# Tuning a minibinder against a MYND-type domain-containing protein

The target is a MYND-type domain-containing protein from Mortierellaceae, possibly a single domain of it.

Target sequence: MSVLLDPRVFPGYNDLPYENDVEPDYYTQNHRGVFEPRRHWCFMGEIVDDTHSDSAFLRHRMNVRDRDGAVIPVFFYLDADIRDTFDATVLKNGNTLFARYAQQHSFMDGSEGLRLEEPELFRVVPFAMEAILDAYKEGDGWAQDGKVCRKCEAKATHRCGKCKKAFYCTRECQTDHWKAHRPTCKILTAVGPVTALDHTRFTDFVSFT

Starting binder: MEKIKILLRKFRAKDKNGKIVPVIYKFYTSDGRKYEVYYDGSDNYIFKSDSKSEVKAYIKEIIK

Predicted starting complex, target first:
């Protein structure tokens, strides 16, 4: 089963650790007495209010809906040299945010949400969250089927080079099936880097870049 | 007085002498926010500030 479908690895906002909290599910104390992550985690939320995502204000802002239906604000506190190169045009309704090591944050105005400071720790993909979840459920079904051609159900000898999850017995079957496979393939390919690590073992922070 | 130290970030960069600087900064909670910069494996901080921005600026200055 894909880790993307596991809410312990890809939690909604209310299941994230609070900023400066050392919850044992997320943190462990090393031999030097320093708390560090015990595992990797990543917040997932669909952008549902992009009104201020490219505002002239000091920082970009948007609202996202998480996998549990909670709607929370996201503020970007990027360093000045990064702000000039940050592509805010991807912060659009219907796109999905992934933010590694996200934490619950209380803002000065009393609201609660995400404070994102490190662009290498978050990524936005141009797909709706439900479409991503559906693609990963479909991919899990393929994994359960084993090496079976998605077109003809015969024993498969090849794997789709893009998503690396669909199997085919011949290139002809793959070509014939492409129109049906393409929507899921595109999503799995775009989101693959988000899920491509061993989330159970923390040795260092893992960036998207 | 009890202080909780949390690893916020590691950097793997070279300093002005070419030495690899896995820089770790820590957070104290008992008497306000403190951000400390260490060389990896050191018990002594090389920079401390109440401002995360100042810590990030310091780190940028000591790496290429």
């Amino acid at each position: 089963m894909s880790v993307l479908l596991d809410p312990r690895v890809f939690p909604g906002y209310n299941d994230l650790p609070y900023e400066n909290d050392v919850e044992p599910d997320y943190y462990t104390q090393n031999h030097r007495g320093v708390f560090e992550p015990r595992r990797h985690w990543c917040f997932m939320g669909e952008i549902v209010d992009d009104t201020h995502s490219d505002s002239a204000f000091l920082r970009h802002r948007m609202n996202v809906r998480d996998r549990d239906g909670a709607v929370i604000p996201v503020f970007f506190y990027l360093d000045a040299d990064i702000r000039d190169t940050f592509d805010a045009t991807v912060l659009k309704n219907g796109n999905t945010l992934f933010a590694r090591y996200a934490q619950q944050h209380s803002f000065m105005d009393g609201s609660e949400g995400l404070r994102l400071e490190e662009p290498e720790l978050f990524r936005v993909v141009p797909f709706a969250m439900e479409a991503i979840l559906d693609a990963y459920k479909e991919g899990d079904g393929w994994a359960q089927d084993g090496k079976v051609c998605r077109k003809c159900e015969a024993k498969a000898t090849h794997r789709c080079g893009k998503c690396k999850k669909a199997f085919y017995c011949t290139r002809e079957c793959q070509t014939d099936h492409w129109k049906a496979h393409r929507p899921t393939c595109k999503i799995l390919t775009a989101v693959g880097p988000v899920t491509a690590l061993d989330h159970t073992r923390f040795t260092d922070f893992v960036s998207f870049t | 007085m009890e202080k909780i130290k949390i690893l916020l970030r590691k950097f793997r960069a070279k300093d002005k002498n070419g030495k690899i600087v896995p820089v770790i900064y820590k957070f104290y909670t008992s008497d306000g926010r403190k951000y400390e910069v260490y060389y990896d494996g050191s018990d002594n901080y090389i920079f401390k500030s109440d401002s995360k921005s100042e810590v990030k600026a310091y780190i940028k200055e000591i790496i290429k």

All structures and outcomes here are computed predictions, unverified by experiment.

## Arginine in place of Lys10, serine in place of Glu61

After these two replacements in the binder, the modeled interface is plausibly more stable. Lys10, on the first strand, only rests against target Asp204, whereas arginine forms a salt bridge with it. Binder Lys52 also gains a bridge to target Glu118. Position 61 makes no lasting contact either way, though its effect cannot be separated from arginine's. This variant becomes the parent sequence, on which further replacements are made.

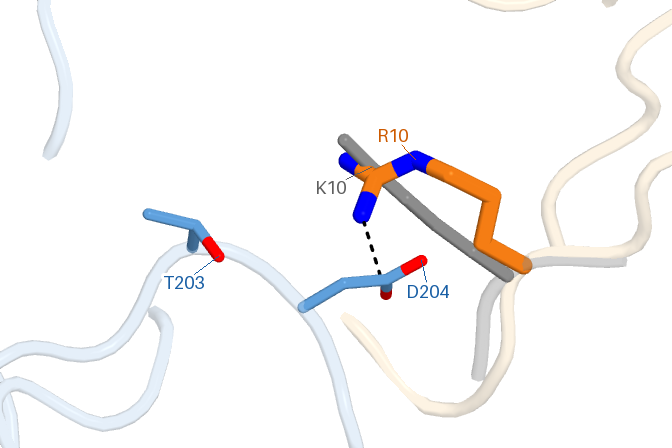
Arginine (orange) in place of Lys10 (gray), with target Thr203 and Asp204 (blue). Dashes in these pictures mark polar contacts in a single prediction; the text follows the consensus of the predictions, so the two can differ.

## Arginine in place of Lys5, isoleucine in place of Leu8 and Lys52

When this variant is modeled, the complex is essentially unaffected. Position 5 keeps its backbone hydrogen bond to target Phe35, and position 8 still grazes target Phe205. On the helix, Ile52 trades salt bridges with target Glu117 and Glu118 for packing against Glu117, suggesting that this charge is dispensable. The parent sequence stays.

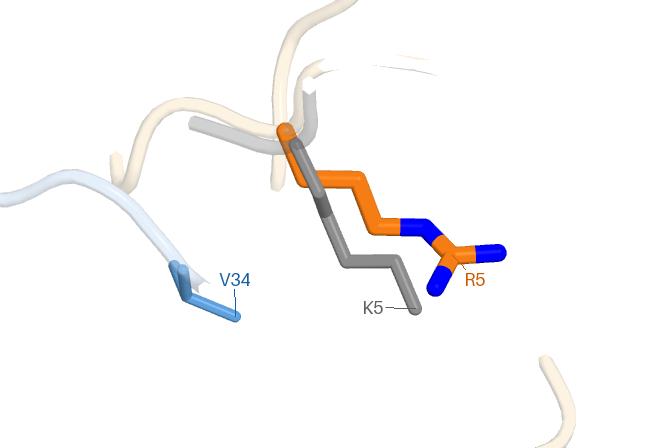
Arginine in place of Lys5, with target Val34.

## Phenylalanine in place of Ile4, lysine in place of Arg10, glutamate in place of Lys60

Carrying these replacements, the binder is expected to attach less firmly, so they are dropped. Phe4 adds contact with target Val22, and Lys10 bridges to target Glu36 instead of Asp204. Glu60 loses the helix's salt bridge to target Asp81. Bringing a negative charge toward that acidic patch may contribute to the decline.

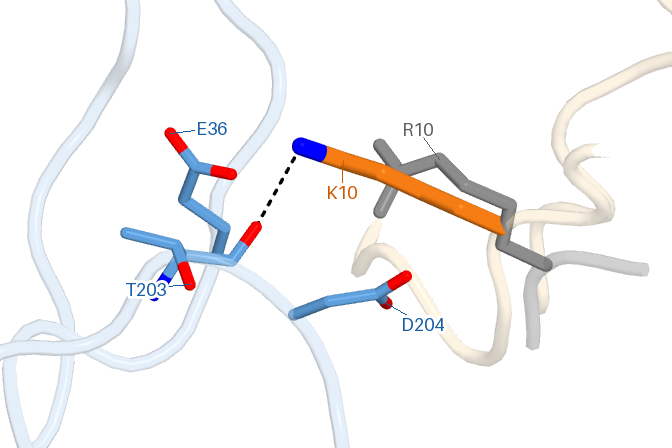
Lysine in place of Arg10, with target Glu36, Thr203 and Asp204.

## Alanine in place of Ile6, lysine in place of Arg10, valine in place of Ser53

For this binder, the combination is predicted to hinder binding severely, and it is discarded. The variant cannot be placed reliably on the target, so its contacts are unknown. In the parent sequence, Ile6 lies against target Val22, and alanine may be too short to supply that hydrophobic contact.

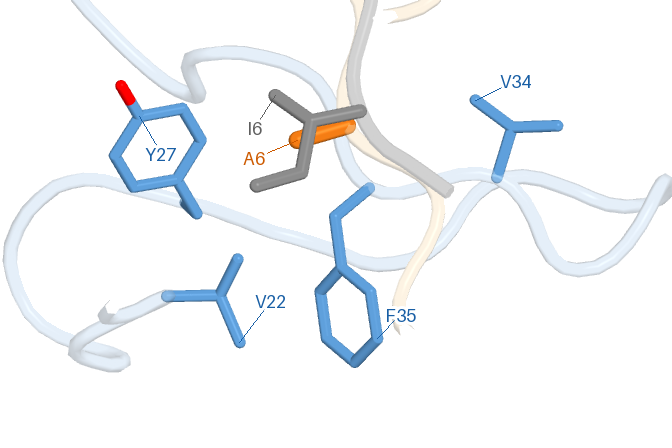
Alanine in place of Ile6, with target Val22, Tyr27, Val34 and Phe35.

## Leucine in place of Ile6 and Lys60, glutamate in place of Leu7

With these replacements applied, predicted binding is greatly reduced, and no dependable complex emerges. In the parent sequence, which is retained, Leu7 pairs its backbone with target Phe35 and nestles against target Glu36 and Phe205. Glutamate would probably be unwelcome between an acid and an aromatic ring. Leu60 also cannot bridge to target Asp81.

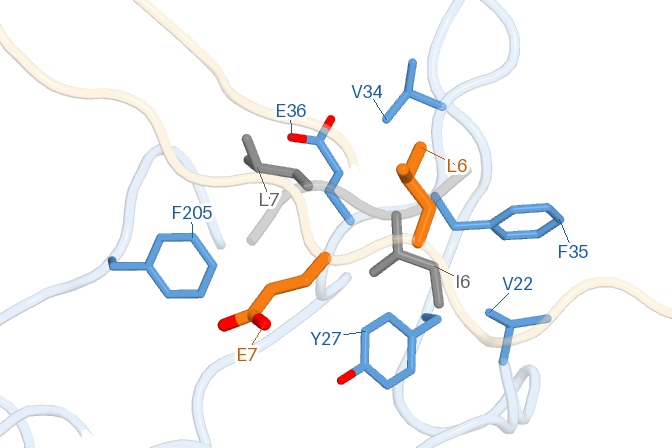
Glutamate in place of Leu7 and leucine in place of Ile6, overlaid on the parent's pose, with target Val22, Glu36 and Phe205.

## Tyrosine in place of Ile6, histidine in place of Arg10

This pair is predicted to disfavor complex formation strongly and is set aside. The binder's placement becomes uncertain. Tyrosine may be too bulky for the space beside target Val22, while histidine, shorter and mostly neutral, is unlikely to preserve the bridge to target Asp204.

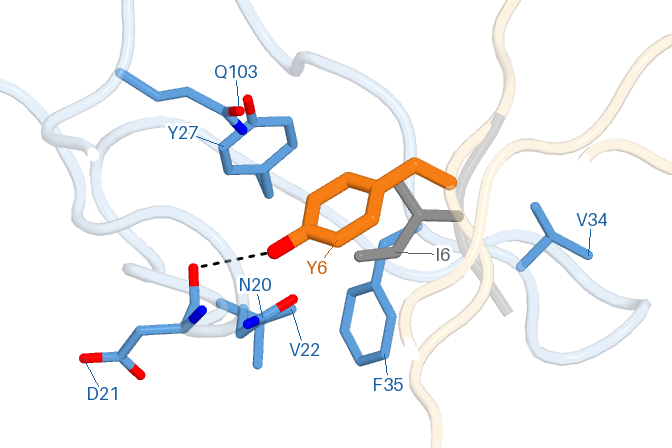
Tyrosine in place of Ile6, with target Asn20, Val22, Tyr27 and Phe35.

## Glycine in place of Arg9, asparagine in place of Phe27, valine in place of Tyr28, leucine in place of Ile63

The computed interface after these replacements is plausibly more stable, and all four enter the parent sequence. The contacts do not explain the gain. Gly9 gives up salt bridges to target Glu118 and Glu120, Val28 loses contact with target Asn20, and positions 27 and 63 have no persistent partner before or after.

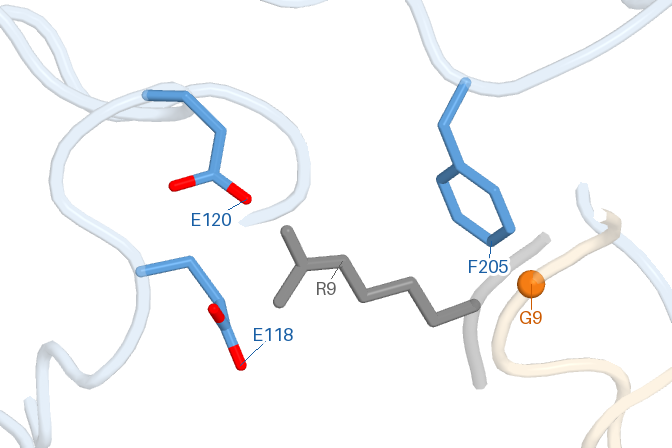
Glycine in place of Arg9, with target Glu118, Glu120 and Phe205.

## Alanine in place of Ile6 and Ser42, arginine in place of Lys56

When this variant is modeled, the complex is destabilized, so the parent sequence stands. Ala6 touches target Phe35 but loses isoleucine's contacts with target Asn20 and Val22. Next to Ala42, binder Asp43 loses its bridge to target Arg32. These losses may outweigh the extra bridge from Arg56 to target Glu117.

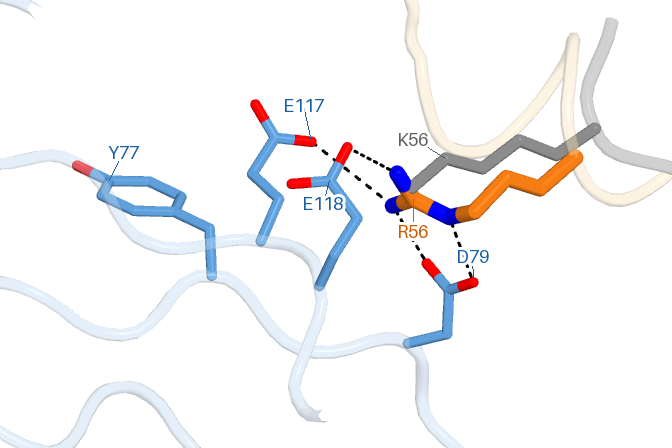
Arginine in place of Lys56, with target Asp79, Glu117 and Glu118.

## Arginine in place of Leu8, glutamate in place of Gly9, tyrosine in place of Lys56

Carrying this set, the binder is expected to attach far less firmly, with no trustworthy bound arrangement. Tyrosine cannot reproduce the bridges from Lys56 to target Asp79 and Glu118, and Glu9 may repel the target glutamates that once paired with Arg9. None is kept.

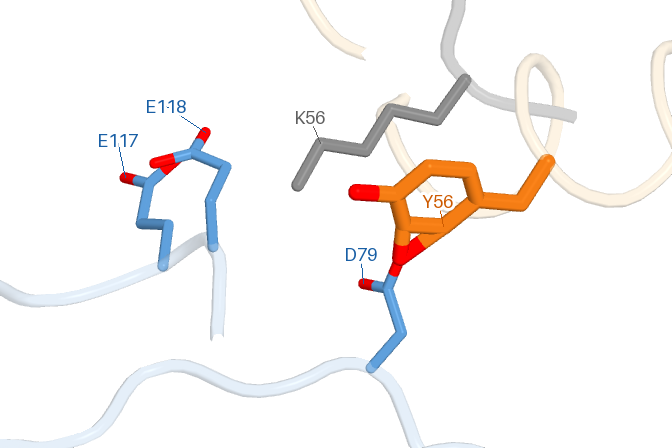
Tyrosine in place of Lys56, with target Asp79, Glu117 and Glu118.

## Asparagine in place of Lys5, histidine in place of Leu7

In the model, these replacements greatly hinder binding and leave the binder's position unresolved. Both original residues make backbone hydrogen bonds to target Phe35, with Lys5 lying against target Val34 and Leu7 against target Glu36 and Phe205. The new side chains may pack too poorly to support this strand pairing. The parent sequence is unchanged.

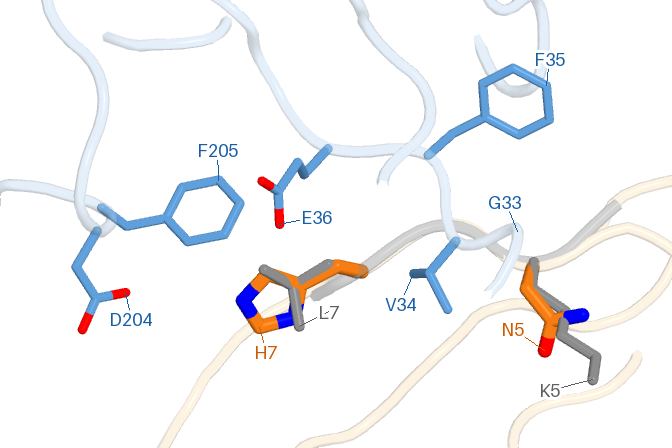
Histidine in place of Leu7 and asparagine in place of Lys5, with target Val34, Phe35, Glu36 and Phe205.

## Valine in place of Leu8, asparagine in place of Asp43, glutamate in place of Lys56

With this trio applied, computed binding is reduced, and the parent sequence is kept. Where Lys56 bridges to target Asp79 and Glu118, Glu56 sets a like charge beside both, probably repelling them. Asn43 gives up the bridge to target Arg32, and binder Arg10 loses one to target Glu36. Val8, like leucine, only brushes target Phe205.

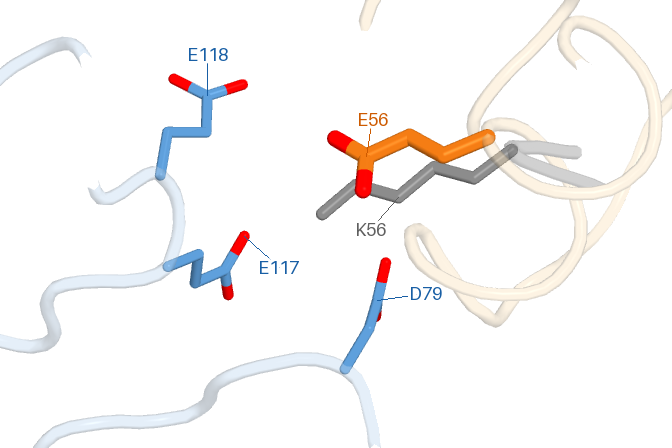
Glutamate in place of Lys56, with target Asp79, Glu117 and Glu118.

## Arginine in place of Leu7 and Lys26, phenylalanine in place of Lys60

These replacements are expected to disfavor complex formation sharply, and the variant, lacking a credible placement, is dropped. Lys26 has no stable contact to lose, but Phe60 cannot bridge to target Asp81. Arg7, like glutamate and histidine before it, probably suits target Phe205 less well than leucine does.

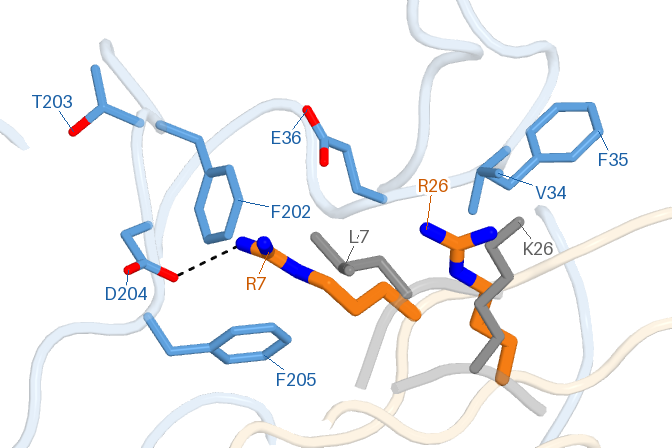
Arginine in place of Leu7 and Lys26, with target Phe35, Glu36, Asp204 and Phe205.

## Phenylalanine in place of Leu8 and Lys56, asparagine in place of Arg10

The modeled interface after these replacements is plausibly far less stable, and its geometry is too uncertain to read. In the parent sequence, which stays, Arg10 bridges to target Glu36 and Asp204, and Lys56 to target Asp79 and Glu118. Removing both positive charges presumably deprives two acidic patches of their partners.

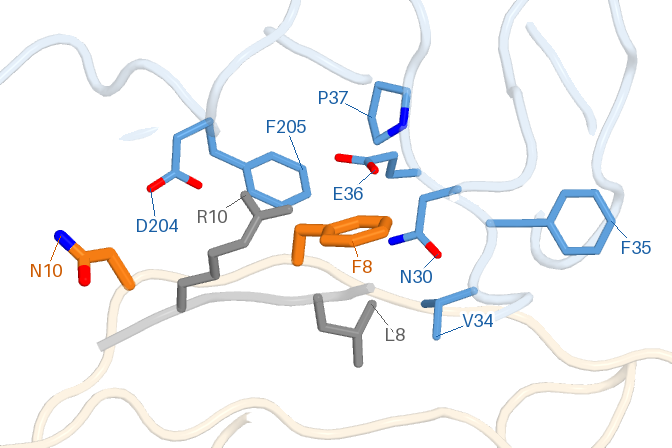
Asparagine in place of Arg10 and phenylalanine in place of Leu8, overlaid on the parent's pose, with target Glu36, Asp204 and Phe205.

## Tyrosine in place of Phe11, leucine in place of Lys26 and Arg33

When this variant is modeled, the complex is stabilized, giving a new parent sequence. None of the old residues has a lasting target contact, nor does Tyr11, but Leu26 settles against target Asn20 and Leu33 skims it. Binder Lys60 adds a bridge to target Asp79. These gains may outweigh a lost hydrogen bond from Arg10 to the backbone of target Thr203.

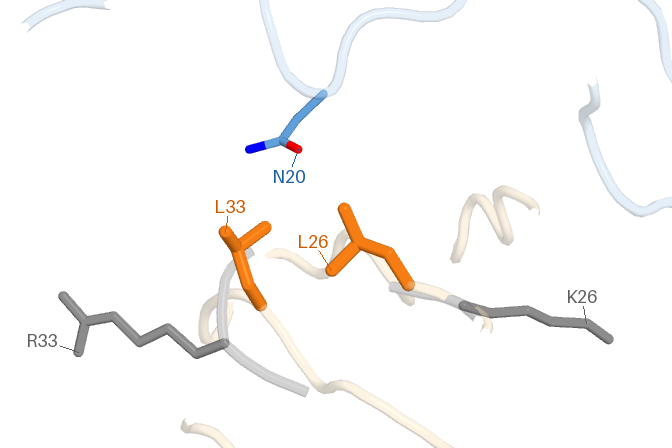
Leucine in place of Lys26 and Arg33, with the earlier binder overlaid on the new pose beside target Asn20.

## Lysine in place of Arg12, leucine in place of Thr29, arginine in place of Lys56

Carrying these replacements, the binder is predicted to attach more firmly, and all three are kept. Lys12 gives up a bridge to target Asp204, while Leu29 gains contact with target Asn20. Arg56 retains bridges to target Asp79 and Glu117 and lies against the latter, but releases Glu118. Binder Ser53 now hydrogen-bonds to target Asp79, and Arg10 regains its bond to target Thr203. Arg56 also appears in an earlier, discarded variant, so the accompanying replacements evidently matter.

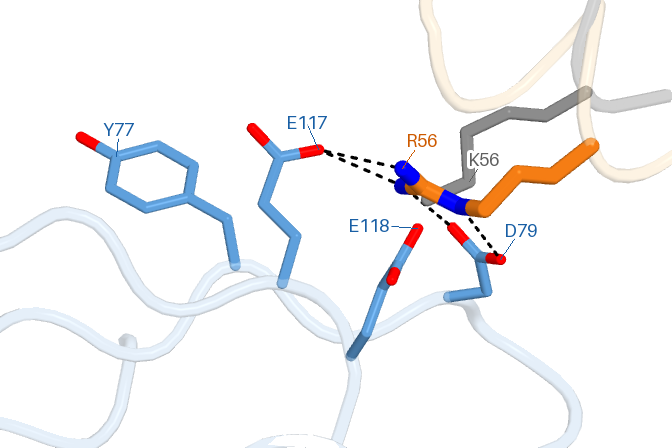
Arginine in place of Lys56, with target Tyr77, Asp79, Glu117 and Glu118.

## Leucine in place of Lys5 and Asn27, aspartate in place of Leu29, threonine in place of Lys60

For this binder, the set is predicted to hinder binding and is not adopted. Leu5 preserves lysine's contacts, but Leu27 trades a hydrogen bond to target Asn20 for packing, and Asp29 loses touch with that residue. Thr60 forfeits bridges to target Asp79 and Asp81, and binder Ser53 loses its hydrogen bond. These losses plausibly add up.

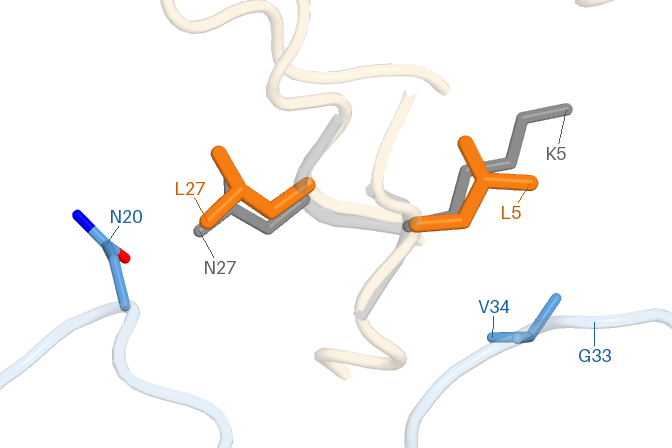
Leucine in place of Lys5 and Asn27, with target Asn20, Gly33 and Val34.

## The resulting binder

The best design is the variant that introduces Lys12, Leu29 and Arg56. It also inherits Gly9, Arg10, Tyr11, Leu26, Asn27, Val28, Leu33, Ser61 and Leu63. Its interface is confidently modeled, and its predicted binding is far better than the starting binder's.

Final binder: MEKIKILLGRYKAKDKNGKIVPVIYLNVLSDGLKYEVYYDGSDNYIFKSDSKSEVRAYIKSILK

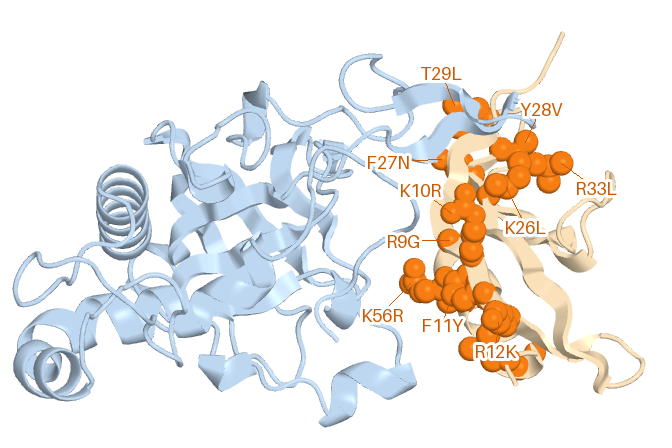
The final complex, with the target pale blue, the binder pale orange and side chains that differ from the start as orange spheres.

## What this target wants from a binder

The predictions favor a binder strand whose backbone pairs with target Phe35 at positions 5 and 7. Aliphatic side chains support it: isoleucine at 6 against target Val22, and leucine at 7 against target Glu36 and Phe205.

They also favor positive charges facing the target's acids: arginine at binder position 10 for Glu36 and Asp204, lysine or arginine at 56 for Asp79 and Glu117, and lysine at 60 for Asp79 and Asp81. The charge at 52 appears less important. Around target Asn20, the best design offers a hydrogen-bonding asparagine at 27 and a nonpolar leucine at 29.

The predictions argue against reshaping Ile6, putting polar or charged residues at 7, and removing the positive charge at 10, 56 or 60. Because every variant combines several replacements, each of these preferences remains an inference.